Biochemist: The target is a Nitrososphaera protein of the polyketide cyclase / dehydrase and lipid transport family, possibly just one domain of it. The binder is a 68-residue minibinder.

Target sequence: MSKEPRKVIVKTLTTSKDVHGAFTYFEDMKNLEAGGAIKSLVKTGDGGWWSGDTPAGKARIRHTLVSKEHGILDHVFAGQGITWDVYVRIVPNNGGATVSWTFVRPNGMTDGQFEEQLKAFDTEIENWERDLEK

Starting binder: SSSEDDRKEAIRIFTAIWAFYFAYGGNRKGLRKFIRFIRSLARQTGNPEIRRSLLEVAERYRRELESQ

Here is the predicted structure of the unmutated complex.
């Protein structure tokens, strides 16, 4: 097992909604369905976990570090042998907000697989951005 | 094989499925190709948990097509 730091990719979404609006949108797990990839999200009744259906099968997601005051909305996504710890920051941007997702390459994934997976996430970001601006 | 080999297989399959879905899954014709792709992966894997999961995914998307 490598003990070296793994590759990081940051993705962003900028919206005319302010920090509170963006935070409220992404805090609600049901709104994640608008990204077009995870569906049928329901609380499992188990430690804040939600279960949903993805193209690759069942997955679970849970908020981890949450602070509305500091614009922090971290989560963990777990499914099909992959666990993603995702670090999310929401910052003010001239009346609107910018959301950033910091992804650390999961152990066992190659850099190429990581890059390819995050192209799929770009599609979800486009869909969330559109939904936010409605 | 080891649990790490099983995990590596799952990651490979998982990432391929996501890539295929976003490339092809946006319309009825592409979604049919996606279902065939999932069923093909299910036939190829030696891992019964992965096979079961893939067959469930294929059936879910088949039902979605029929509801449109």

Where do they meet?

Structural biologist: The site includes target loops around Ala37, Pro55, Gln80 and Gly108, and a helical stretch from Gln113 to Glu124. The binder's first helix supplies most of the contacts, and its third reaches the target's Lys39 and Asp53. All structures and changes in binding here are computed, with nothing measured. Each design is compared with the reference, the best so far, initially the starting binder.

Biochemist: What does F14L do to the binder?

Structural biologist: Phe14, in the first helix, rests against the target's Ala56, Gln80 and Ile82. The mutation is predicted to be tolerated, and the reference stays. Leucine keeps only Gln80, while binder Thr15 picks up target Glu116, so the aromatic ring seems dispensable.

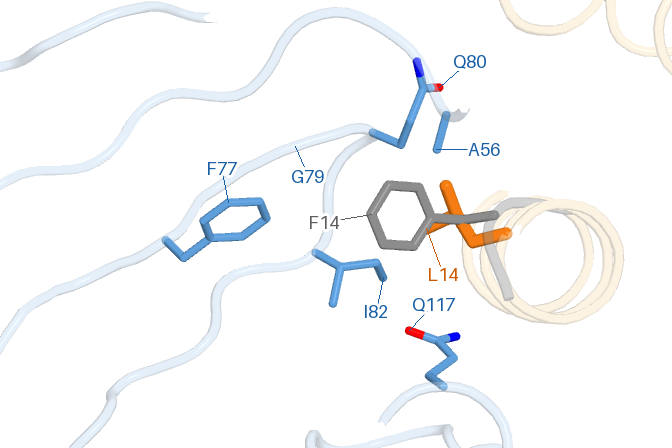
F14L beside target Ala56, Gln80 and Ile82, with the old side chain gray, the new one orange and target residues blue. Only one of the repeated predictions is pictured each time, with dashes for its possible hydrogen bonds; only those that persist from model to model count as bonds in the text.

Biochemist: Further along that helix, Tyr21 lies on the target's Pro55. What about Y21F?

Structural biologist: It is predicted to be tolerated. Phenylalanine covers the same proline, suggesting that the hydroxyl adds little.

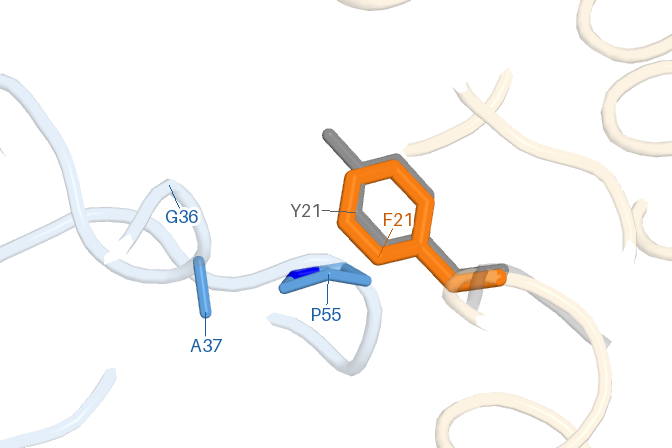
Y21F near target Gly36, Ala37 and Pro55.

Biochemist: And W18Y?

Structural biologist: Trp18, midway along the first helix, touches the target's Ala37, Thr54, Pro55, Ala56 and Gln117. The prediction is a tolerated swap. Tyrosine loses Ala37 but hydrogen-bonds to Thr54 and keeps the rest, which may offset its smaller ring.

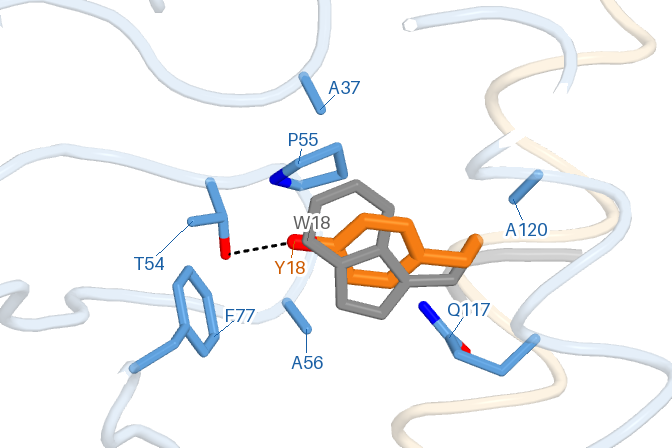
W18Y among target Ala37, Thr54, Pro55, Ala56 and Gln117.

Biochemist: How does F22W+F34I+E64P fare?

Structural biologist: Phe22 sits against target Ala37, Ala120 and Thr123. Phe34, in the second helix, touches target Pro55, and Glu64, in the third, forms a salt bridge with target Lys39. The combination is predicted to be severely damaging, and no reliable bound arrangement emerges. Proline removes the charge and could disrupt the helix, while tryptophan could crowd its site, but the blame cannot be assigned.

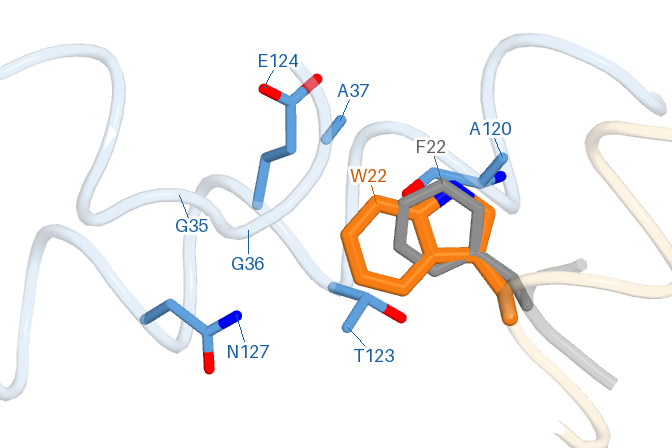
F22W with target Ala37, Ala120, Thr123 and Glu124.

Biochemist: What if W18N replaces the tryptophan spanning target Ala37, Pro55 and Gln117 with something small and polar?

Structural biologist: That is predicted to be tolerated. Asparagine retains only Gln117, now with a hydrogen bond, and binder Phe34 leaves target Pro55. The contacts do not really explain why losing so much packing costs so little.

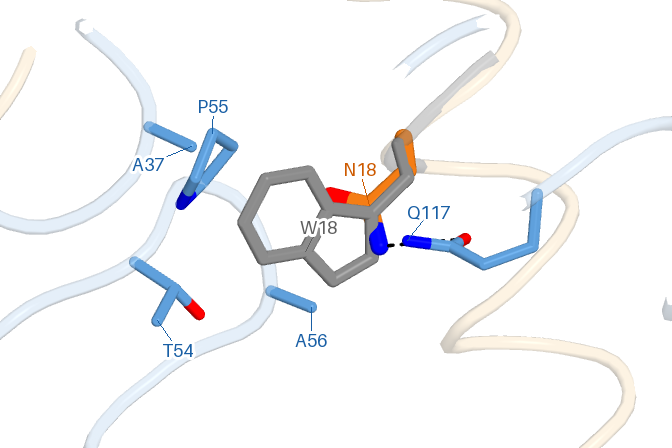
W18N near target Ala37, Pro55 and Gln117.

Biochemist: What comes of D5E+F22M+G46S?

Structural biologist: Asp5, in the first helix, and Gly46, in a loop, have no lasting target contact; Phe22 meets target Ala37, Ala120 and Thr123. Together the mutations are predicted to be tolerated, leaving the starting binder as the reference. Glu5 and Ser46 remain uninvolved, and Met22 keeps Ala120 and Thr123. A flexible hydrophobic chain can apparently stand in for the ring.

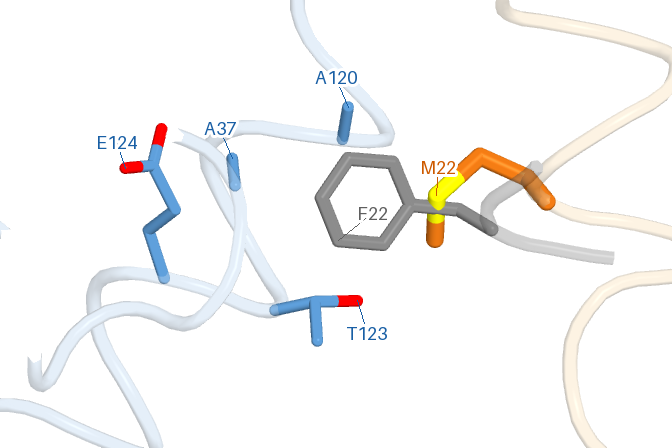
F22M beside target Ala37, Ala120 and Thr123.

Biochemist: Ile17, in the first helix, presses on the target's Pro55 and Ala56. What happens with I17A?

Structural biologist: It is predicted to be strongly advantageous and becomes the reference. Alanine itself touches just Ala56, but binder Arg7 now packs against target Gly81, binder Phe22 reaches target Glu124, and binder Arg60 forms a salt bridge with target Asp53. Perhaps the branched isoleucine holds the partners slightly apart, and a methyl group lets them settle. Alanine also favors helices.

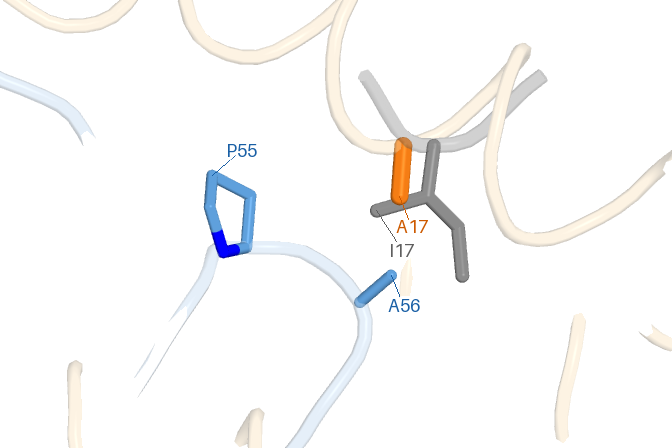
I17A facing target Pro55 and Ala56.

Biochemist: On that background, what does T15V do?

Structural biologist: Thr15 leans on Gln113 of the target helix. Valine is predicted to be clearly advantageous, and this design takes over as the reference. It touches both Gln113 and Glu116. The shape is nearly unchanged, so a methyl probably suits the carbon portions of those side chains better than a hydroxyl, which is costly to pull out of water.

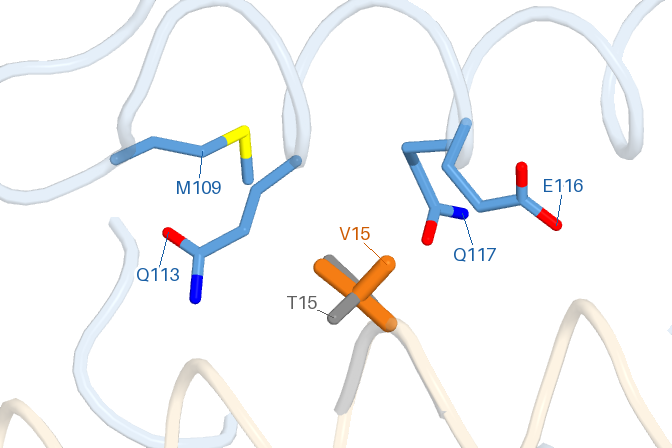
T15V beside target Gln113 and Glu116.

Biochemist: With Val15 against target Gln113 and Glu116, what about V15K?

Structural biologist: The prediction is that it is severely damaging, with no dependable placement of the binder, so valine stays. One might expect lysine to pair with Glu116, but a long, charged chain probably fits poorly in a spot suited to compact packing.

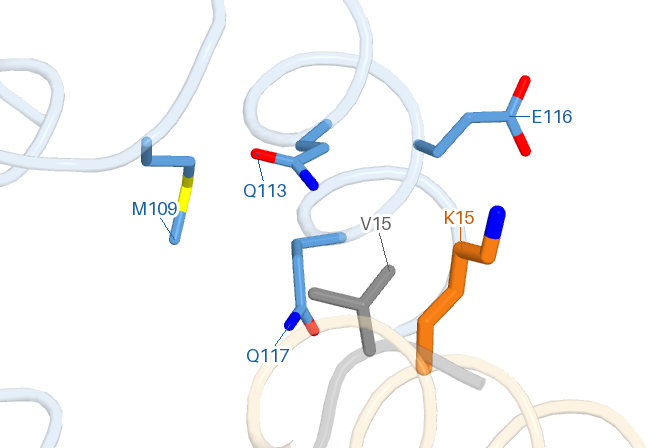
V15K near target Met109, Gln113, Glu116 and Gln117.

Biochemist: A helical turn away, Ala19 also touches target Glu116. How about A19T?

Structural biologist: Threonine is predicted to be tolerated but is not adopted. It keeps that contact and adds none, suggesting a little spare room.

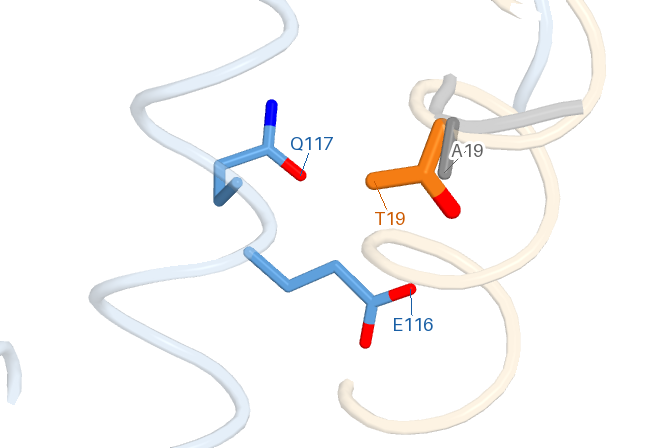
A19T with target Glu116 and Gln117.

Biochemist: What is the effect of F14L+V15G+Y61W?

Structural biologist: In the reference, Phe14 contacts target Ala56, Phe77, Gln80, Ile82 and Gln117. Val15 meets target Gln113 and Glu116, and Tyr61, in the third helix, lies on target Pro55. The set is predicted to be clearly damaging. Leu14 loses Phe77 and Ile82, and Gly15 only grazes Gln117. Trp61 adds target Lys39 and Thr54, hydrogen-bonding to the latter's backbone, while other contacts shift. Since F14L alone is tolerated in the starting binder, I suspect glycine, which removes packing and loosens helices, though its effect is not isolated.

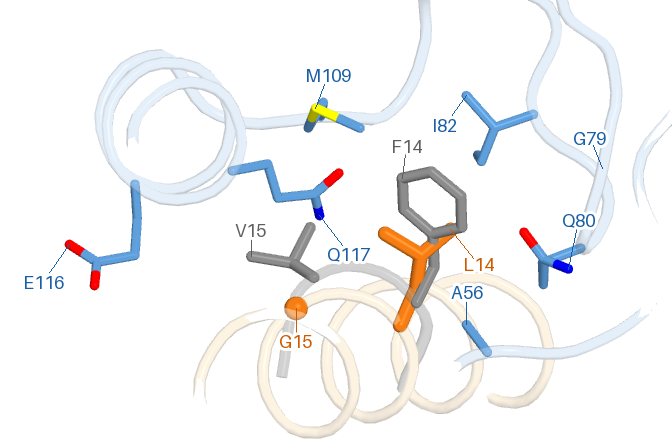
F14L and V15G near target Ala56, Ile82, Glu116 and Gln117.

Biochemist: And A10S+W18Y+Y61G?

Structural biologist: Ala10, in the first helix, brushes target Gln80. Trp18 now spreads over target Ala37, Thr54, Pro55, Phe77, Gln117, Ala120 and Glu124, and Tyr61 touches Pro55. This combination is predicted to be tolerated. Ser10 settles against Gln80, Tyr18 covers much of the tryptophan's patch, and Gly61 loses contact. The ring at 61 looks dispensable, unless the other mutations compensate.

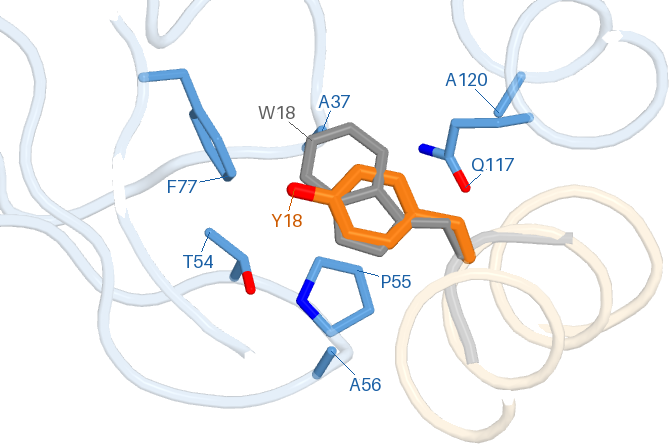
W18Y with target Ala37, Thr54, Pro55, Gln117 and Ala120.

Biochemist: Y21V removes a ring that lies on target Pro55. What follows?

Structural biologist: It is predicted to be tolerated, with no change of reference. Valine still reaches Pro55, as now does binder Val57, while binder Trp18 and Ala19 lose target Ala120 and Glu116, respectively. Some nonpolar surface at 21 seems sufficient.

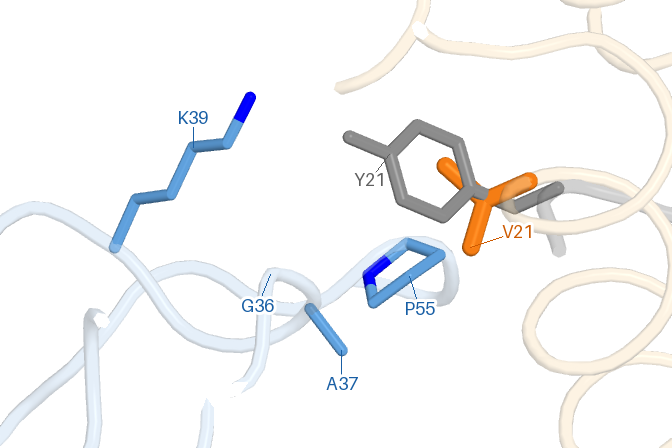
Y21V near target Ala37, Lys39 and Pro55.

Biochemist: What about S53Y?

Structural biologist: Binder Ser53, in the third helix, hydrogen-bonds to target Gln80 in the starting design, but in the reference merely skims target Ala56 and Gly57. Tyrosine is predicted to be severely damaging, and no convincing complex results. A large ring probably lacks room against that loop, so light contact need not mean free space.

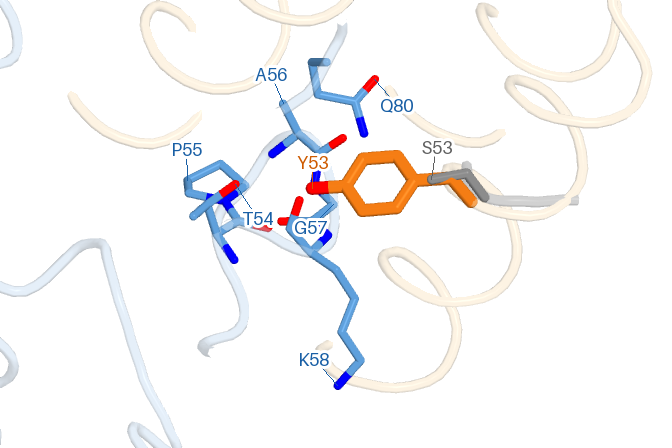
S53Y laid onto the earlier design's pose, near target Ala56, Gly57 and Gln80.

Biochemist: In the same helix, Arg60 pairs with target Asp53 and hydrogen-bonds to the backbone of target Thr54. How does R60S do?

Structural biologist: The loss of arginine is predicted to be tolerated, though the reference keeps it. Serine hydrogen-bonds to target Lys39 instead, and binder Tyr61 also packs against that lysine. These contacts may compensate, or the salt bridge may simply contribute little.

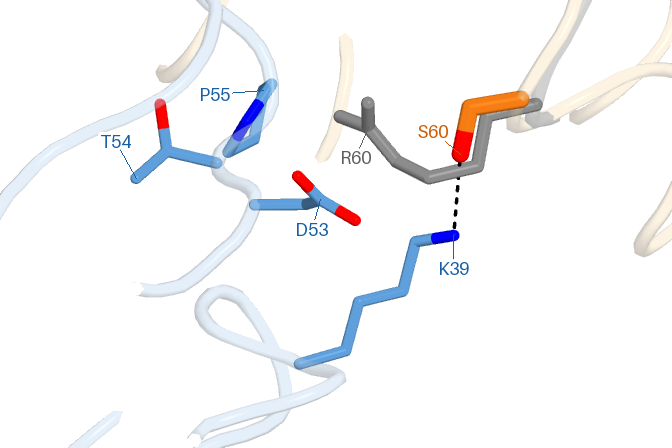
R60S with target Lys39, Asp53 and Thr54.

Biochemist: What happens with K8R+A19T+F22M?

Structural biologist: All lie in the first helix. Lys8 has no persistent target partner, Ala19 touches target Glu116, and Phe22 meets target Gly36, Ala37, Ala120, Thr123 and Glu124. Together they are predicted to be clearly advantageous, giving a new reference. Arg8 grazes target Gly108, Thr19 keeps Glu116, and Met22 keeps all but Glu124. Binder Ala17 and Trp18 lose contacts with target Pro55 and Ala120, respectively. The contacts do not explain the gain, and no single mutation can take credit: A19T alone is only tolerated, as is F22M in its earlier combination.

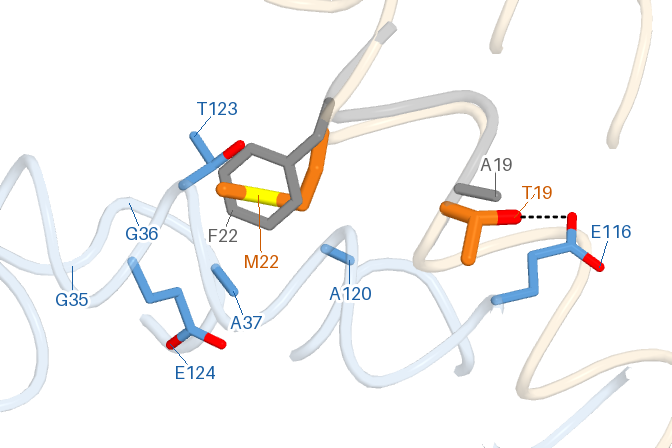
F22M and A19T near target Ala37, Glu116, Ala120 and Thr123.

Biochemist: Binder Glu56, in the third helix, has no regular target contact. What does E56D do?

Structural biologist: It is predicted to be tolerated. Aspartate keeps the charge and likewise stays clear of the target, which probably explains the indifference. Binder Arg7 loses its packing against target Gly81 without evident cost.

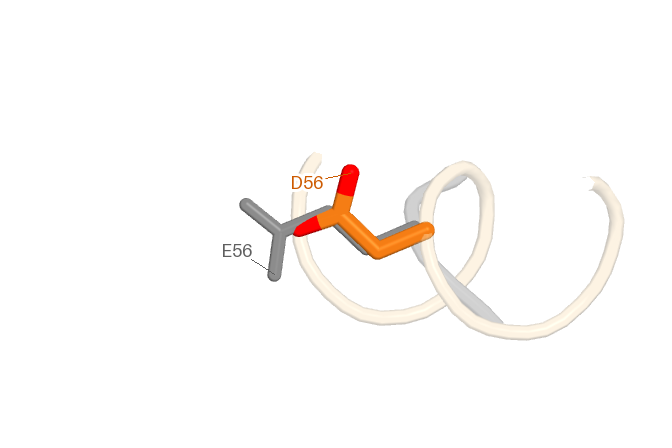
E56D, with no target residue close enough to be drawn.

Biochemist: And R12M, where the first-helix arginine just brushes target Gln113?

Structural biologist: Methionine is predicted to be tolerated. It makes the same glancing contact, and binder Arg7 again loses its packing on target Gly81. The charge at 12 appears unimportant.

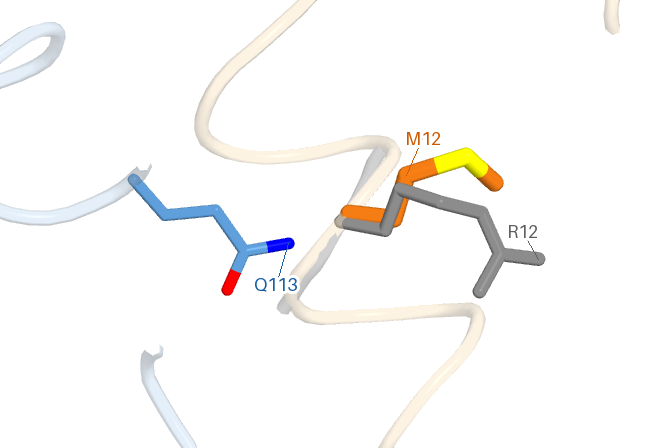
R12M beside target Gln113.

Biochemist: Its neighbor Ile11 nestles against target Ile82, Gly108 and Met109. What about I11L?

Structural biologist: The prediction is another tolerated mutation, so the reference stands. Leucine trades Met109 for target Gly81, and binder Val15 picks up Met109. Binder Arg7 and Phe14 lose packing on target Gly81 and Gln80, respectively. Either hydrophobic shape seems to fill this patch adequately.

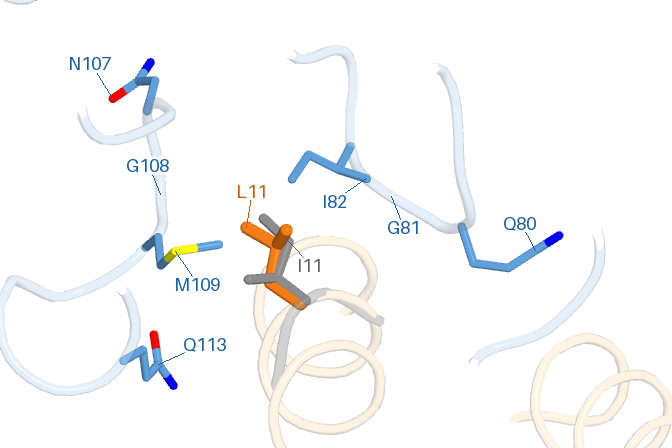
I11L among target Gly81, Ile82, Gly108 and Met109.

Biochemist: Which design is best overall?

Structural biologist: The one carrying K8R+T15V+I17A+A19T+F22M. It is predicted to bind far better than the starting binder, and its modelled interface is a confident one.

Final binder: SSSEDDRREAIRIFVAAWTFYMAYGGNRKGLRKFIRFIRSLARQTGNPEIRRSLLEVAERYRRELESQ

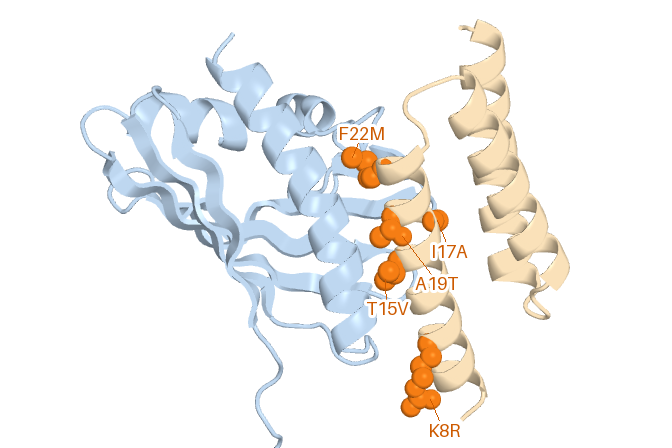
The whole final complex, with the target pale blue, the binder pale orange and side chains that differ from the start as orange spheres.

Biochemist: So what does this target want from a binder?

Structural biologist: The predictions favor a closely fitted first helix. The clearest preferences are alanine at binder position 17, facing target Ala56, and compact, nonpolar valine at 15, against target Gln113 and Glu116. Hydrophobic residues at 11 and 14 cover the patch around target Ile82, position 21 covers target Pro55, and 22 meets target Ala120 and Thr123, all with some freedom of shape. The best design pairs Met22 with Arg8 and Thr19. Position 18 makes broad contacts as tryptophan, yet accepts tyrosine and, in the starting binder, asparagine.

Around that core, binder Arg7 hydrogen-bonds to the backbone of target Gly81 and Asn107, and binder Arg60 and Glu64 pair with target Asp53 and Lys39, although Arg60 is replaceable. The predictions argue against lysine at binder position 15, tyrosine at 53 and a return to isoleucine at 17. Less certainly, since they appear only in combinations, they also discourage glycine at 15 and proline at 64.